# A helical minibinder against dihydrofolate reductase

A phenylalanine on one of the target's helices offered a broad aromatic face to the binder, in a site of nonpolar side chains bordered by charged ones. The target was dihydrofolate reductase from Alphaproteobacteria, and the binder was a 76-residue protein with two helices joined by a loop.

Target sequence: MTRIALVAAVARNGVIGRDGALAWKISDDLKRFREITLGKPVIMGRKTFESIGRPLPERINIVVTRRPGPIDGVLVAPSIEEALRLGFEAAAHLAADEVCIIGGAEIYALAMPVASRIYLTEVEAEVEGDTVFPAIDPLQWSRRPLGRAGRSSRNEHSAAFFVLDRR

Starting binder: SRRRERYERLEESLKDVIRQLKQTLEKNRRRRRRQRRRKHHHFYLSRRSVKTVRKVIRLLERMLARVKRKLRRMSQ

Predicted starting complex, target first:
């Protein structure tokens, strides 16, 4: 039984990035991101792929872009619908229980209406940025805390972790 | 076989997700009825979002049909 899940870190003011990259460095969030996504298909936009710089190891990477041509090490899809088709095939191959949507803002917005779960990291800061996460309607989504990460030499901001399930 | 098991997992996942998406649309329709009575518009999906959900349902239903045909052929 495979879910469509968004995986995102979001600042208090809704920011998720700046100039195509993350607006912060929080090592404990990266560790959690890996734990959630490992062994699963991941769907992302081209700018997010370029920001990561290489395919995420031990995951089937699917990049949504209208730009023609193959990208080494990833599956390419022209739309979110086609990316989800590839994602379900990949999840069946991997025996994975989720197809993960990992950004950016446009891809989150396209996938939000079809997702049933959000793994949300709330970054406890307001940060400057040009990309934002889609609005989360609290009447549509339940919310359960899963832990926290404190500010440290490896975490620029403290953060709280949640799982949200569509009611 | 590994191939059969893969298609069986895919069939199960597609049925479940299609059901969930149809429930999302039905819940949205009920919420729109209630919102019109209360004059609150913030509690339902946008037209664009409804179109996206419907497009995904149709794509997944076509995929499910193909998977079911593959499984029937494998049963012989």

All structures and changes in binding described here were computed, and none was checked by experiment. Each variant was made from the best design so far and compared with it.

## The two helices

Val56Ile, in the binder's second helix, was predicted to be very harmful, and valine stayed. Valine had rested against target Leu84 and Val114; isoleucine kept those neighbours and also reached Glu81. The contacts alone did not explain the loss, but the space may have been too tight for an extra carbon.

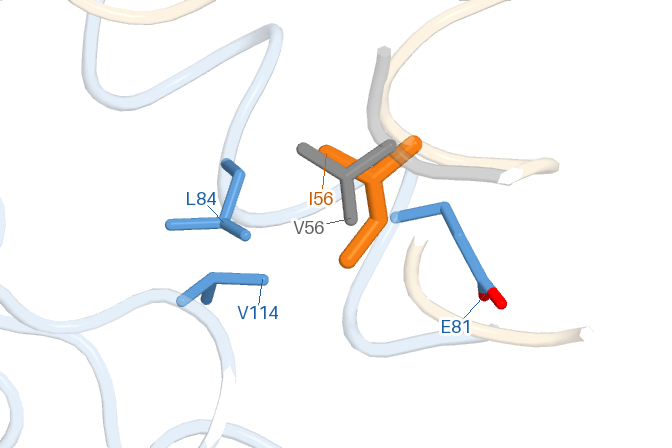
Val56Ile beside target Glu81, Leu84 and Val114, with the old side chain gray, the new one orange and target residues blue. The close-ups each come from a single predicted structure, whose polar contacts are dashed; the description keeps to bonds found in a majority of the models.

Arg6Tyr, early in the first helix, was predicted to improve binding. Both side chains lay against target Ala92 and His93, but a flat ring may have covered them better than a flexible, charged chain. Elsewhere, binder Gln20 gained a hydrogen bond to the backbone of target Thr2, and binder Arg66 drew away from the like-charged target Arg85. This became the best design so far.

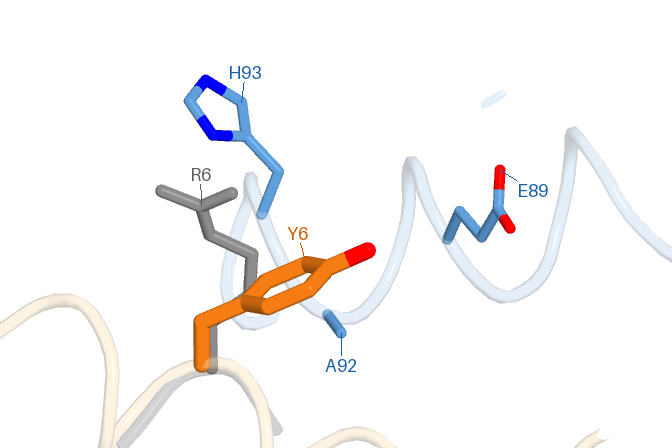
Arg6Tyr with target Glu89, Ala92 and His93.

## The first helix and the loop

Lys27Gln was predicted to be harmless but no help, and lysine was retained. Lysine had hydrogen-bonded to the backbone of target Arg167, which glutamine only brushed. That bond at the edge of the site was apparently dispensable.

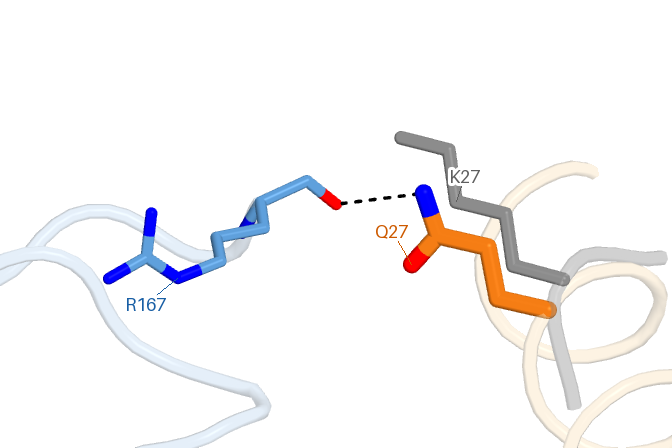
Lys27Gln next to target Arg167.

Arg9Lys/Phe43Tyr/Leu45Phe underperformed in silico and was dropped. Binder Arg9 had donated a hydrogen bond to the backbone of target Ala92 and leaned on Ala95, whereas lysine hardly reached either. In the binder's loop, Tyr43 lost the hold that phenylalanine had on target Asp137 and Leu139, although Phe45 gained contact with Pro113 and Gln140. Either loss could have outweighed that gain.

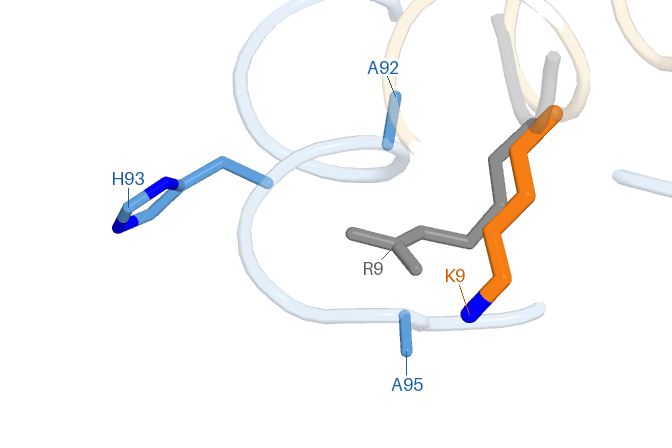
Arg9Lys with target Ala92, His93 and Ala95.

Leu14Glu/Lys27Arg/Ser49Arg was strongly disfavored by the calculation. The new arginines preserved the earlier contacts, position 27 with target Arg167 and position 49 with Pro113. Glu14, however, lost the leucine's contact with target Phe88. A carboxylate is costly to bury beside a nonpolar ring, making this the likeliest cause, though it was not tested alone.

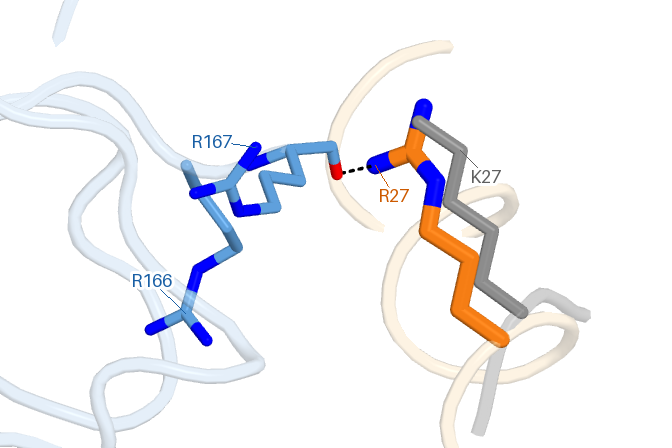
Lys27Arg beside target Arg166 and Arg167.

Glu5Arg left predicted binding essentially unchanged and was not adopted. Neither side chain made lasting contact with the target, which probably explains why even a charge reversal was tolerated.

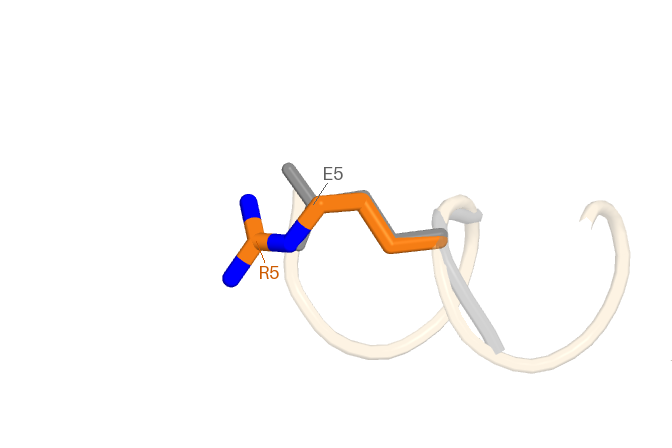
Glu5Arg, with no target residue near enough to be drawn.

## The nonpolar face and its rim

Tyr6Val/Thr52Val/Val53Trp was predicted to impair binding severely. No reliable bound arrangement emerged, so the new contacts could not be read. The swaps removed the ring that had covered target Ala92 and His93 and put a bulky indole where valine had fitted against Pro113 and Val114. Either might have been disruptive, and a role for position 52, previously just grazing target Leu110 and Val114, could not be excluded.

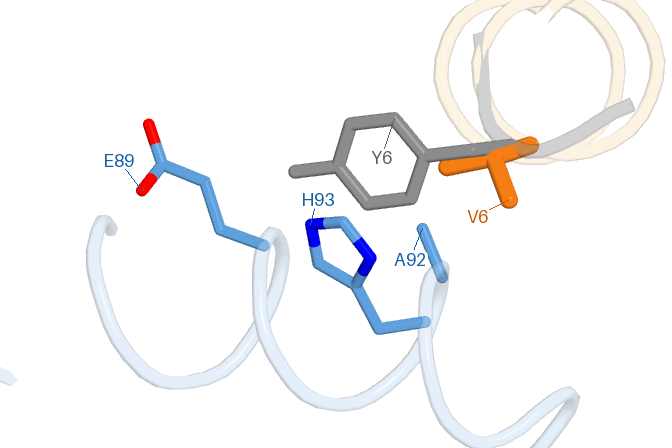
Tyr6Val with target Glu89, Ala92 and His93.

For Arg19Lys the calculation was indifferent, and arginine stayed. It had only skimmed target Met1, so lysine gave up little in losing that contact while keeping the positive charge.

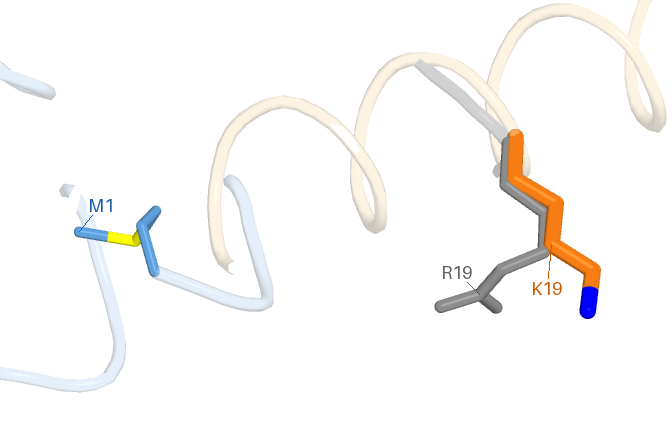
Arg19Lys near target Met1.

Arg66Lys was also predicted to be neutral and was set aside. The arginine had marginal contact with target Arg85, and lysine had none that persisted. Exchanging one cation for another this far out seemed to matter little.

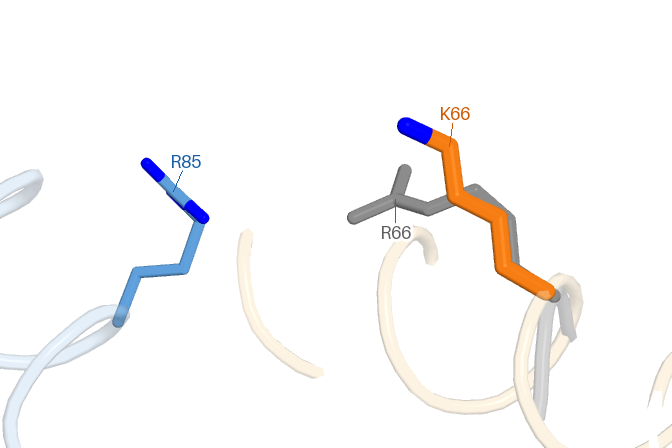
Arg66Lys near target Arg85.

Ser13Asn performed about equally in silico, and serine was kept. Both residues lay against target Thr2 and hydrogen-bonded to it, suggesting that either small polar side chain could fill the role.

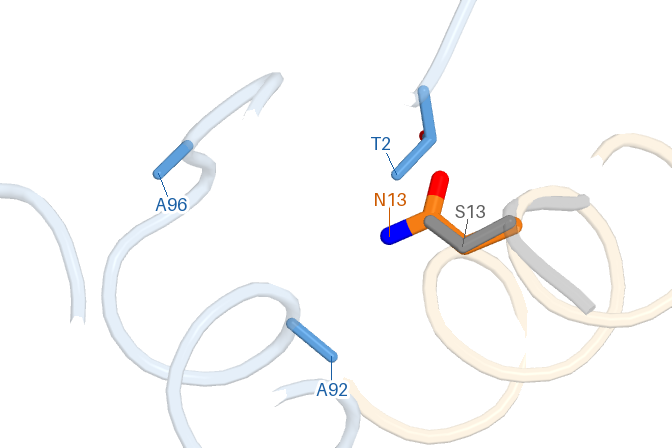
Ser13Asn with target Thr2, Ala92 and Ala96.

## Around target Phe88 and Val114

Leu10Val/Leu14His/Leu60Met was predicted to bind far more weakly. All three binder leucines had touched target Phe88, and of their replacements only Met60 still did. The shorter Val10 also lost target Glu89 and scarcely reached Ala92, while the more polar His14 left the interface. Binder Arg9 lost its hydrogen bond too. Together the swaps appeared to uncover the aromatic ring and loosen the start of the first helix.

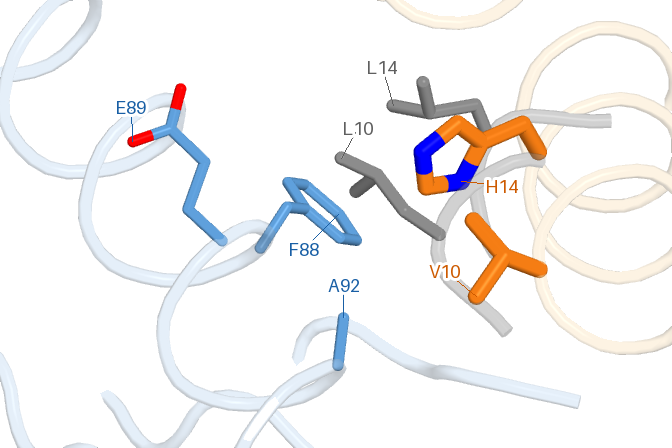
Leu10Val and Leu14His with target Phe88, Glu89 and Ala92.

With Leu21Ser, binding was predicted to weaken, so leucine remained. It had covered target Val114, which the small, polar serine could only graze. Several other contacts shifted, but the simplest reading was that this nonpolar spot needed a side chain long enough to shield it from water.

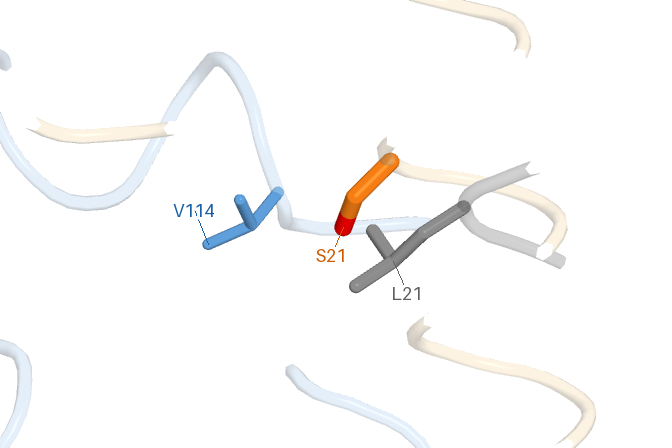
Leu21Ser beside target Val114.

## The polar borders

Arg9Lys/Asp16Glu/Lys27Glu was disfavored by the calculation. Lys9 again failed to reproduce the arginine's hydrogen bond to the backbone of target Ala92. Glu16 touched target Met1 as aspartate had, and Glu27 lost contact with Arg167. Since glutamine at 27 had given up the same bond at no predicted cost, suspicion fell more on position 9, although the added negative charge could have contributed.

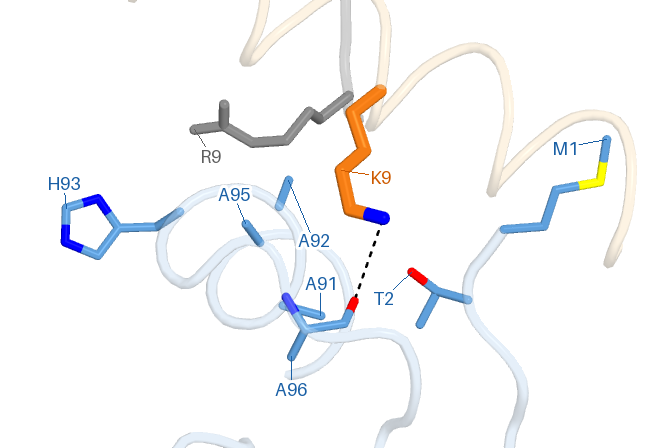
Arg9Lys among target Thr2, Ala92, His93, Ala95 and Ala96.

Gln20Glu/Phe43Asn/Lys55Arg was predicted to be harmless overall, without any gain, and was not carried forward. Glu20 lost the glutamine's hydrogen bonds to target Ser116 and the Thr2 backbone, and Asn43 gave up contact with Asp137 and Leu139. Arg55 preserved the salt bridge to target Glu81. Unless the effects cancelled, the lost contacts were worth little, which also pointed toward position 9 in the earlier Arg9Lys/Phe43Tyr/Leu45Phe variant.

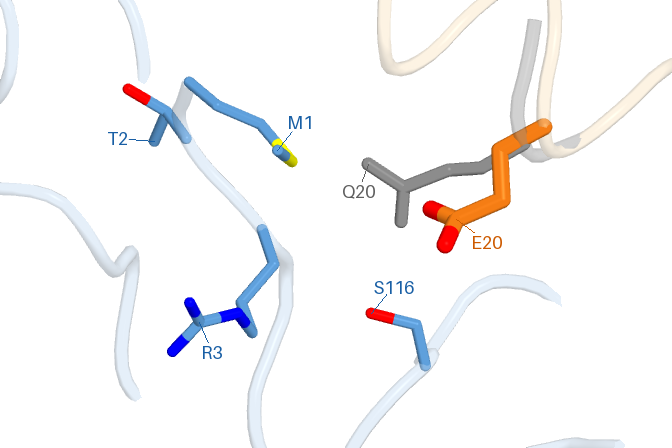
Gln20Glu with target Met1, Thr2, Arg3 and Ser116.

Tyr6Phe/Arg9Ala/Arg31Asn underperformed badly in silico. Phe6 still lay against target Ala92 and His93, and Asn31 lost only faint contacts with Gln140 and Arg167. Ala9, however, could neither bond to the Ala92 backbone nor reach Ala95, and binder Gln20 lost hydrogen bonds farther along the helix. Removal of Arg9 was the most plausible cause, though the variant did not isolate it.

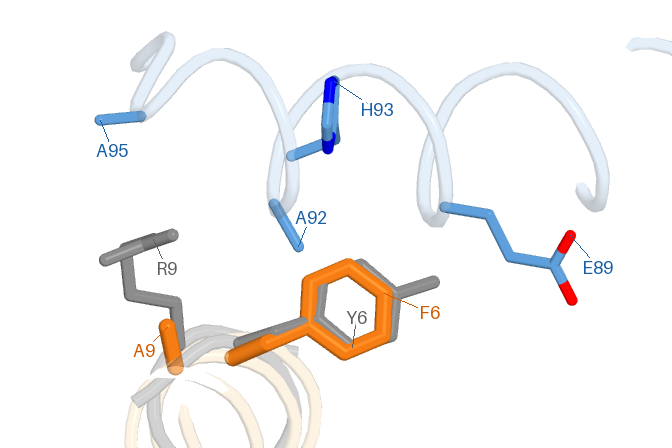
Tyr6Phe and Arg9Ala with target Glu89, Ala92, His93 and Ala95.

## The face opposite target Glu81 and Leu84

Leu10Asp/Lys55Leu/Val56Leu was predicted to be highly harmful, and no trustworthy complex was obtained. Any explanation therefore rested on the old contacts. Asp10 put a charge where leucine had met target Phe88, Leu55 could not form a salt bridge with Glu81, and Leu56 enlarged a position between Leu84 and Val114 where isoleucine had already fared poorly.

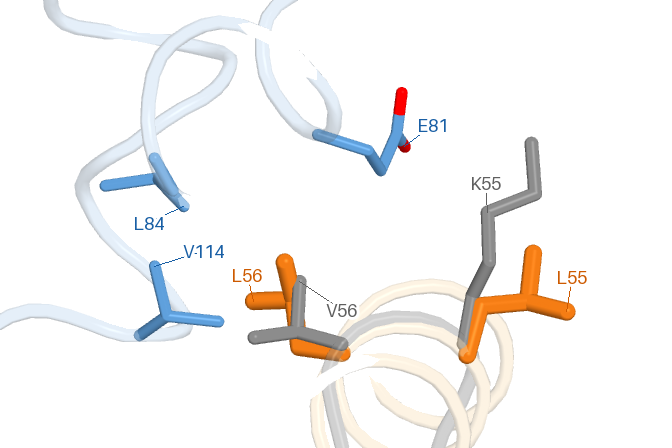
Val56Leu and Lys55Leu, overlaid on the earlier design's pose, with target Glu81, Leu84 and Val114.

Lys55Arg/Leu59Val/Leu60Phe was predicted to bind more tightly and became the best design so far. Phe60 touched target Leu84 as well as Phe88, extending the nonpolar contact made by leucine. The smaller Val59 kept target Arg85 but let go of Glu81, while Arg55 lay against Glu81 without the former salt bridge. Binder Ser13 gained contact with Phe88 as Leu14 lost it. The larger ring may have filled the interface better, perhaps with room provided by Val59, but no swap could be credited separately.

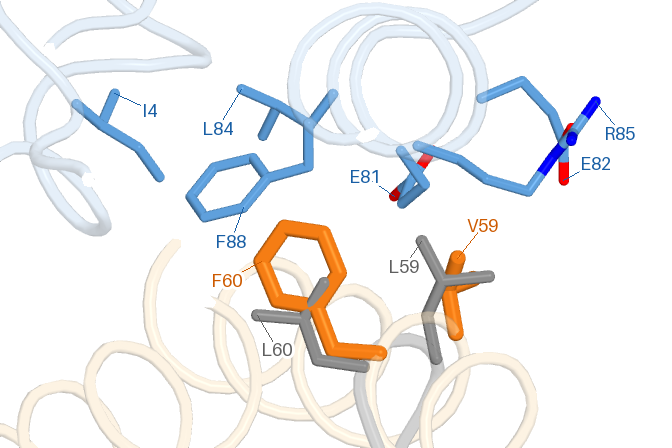
Leu59Val and Leu60Phe with target Ile4, Glu81, Glu82, Leu84, Arg85 and Phe88.

## What the site asks of a binder

The best design overall carried Arg6Tyr/Lys55Arg/Leu59Val/Leu60Phe. It outperformed the starting binder in silico, and its interface was modelled with confidence.

Final binder: SRRREYYERLEESLKDVIRQLKQTLEKNRRRRRRQRRRKHHHFYLSRRSVKTVRRVIRVFERMLARVKRKLRRMSQ

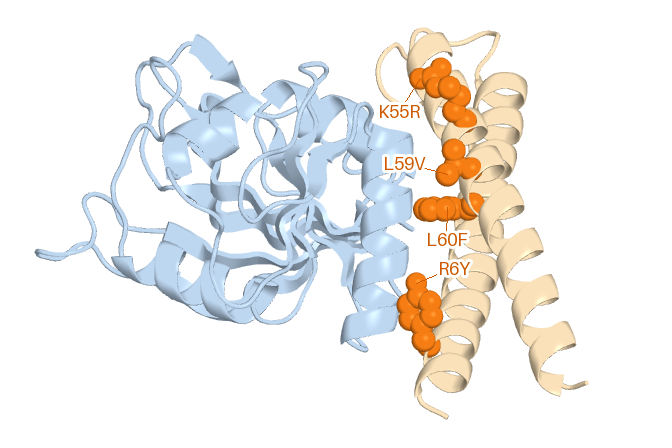
The final complex, with the target pale blue, the binder pale orange and side chains that differ from the start shown as orange spheres.

The predictions favor a continuous nonpolar face across target Phe88, Leu84 and Val114. Binder Leu10, Val17 and Phe60 surrounded Phe88, with Phe60 best taken together with its companions Val59 and Arg55. Leu21 supplied the length to cover Val114, while the compact Val53 and Val56 sat against it from the second helix.

At the end of the target helix, the calculations favor tyrosine at binder position 6 against Ala92 and His93, and arginine at position 9 to reach the Ala92 backbone. Every variant that replaced Arg9 was predicted to bind more weakly, although each carried other swaps. Binder positions 5, 13, 19, 27 and 66 tolerated the single polar swaps tried.

The predictions argue most directly against enlarging Val56 or making Leu21 small and polar. With less certainty, because the swaps came in groups, they also discourage shortening Leu10, placing charged or polar residues at 10 or 14, and putting a bulky ring at 53.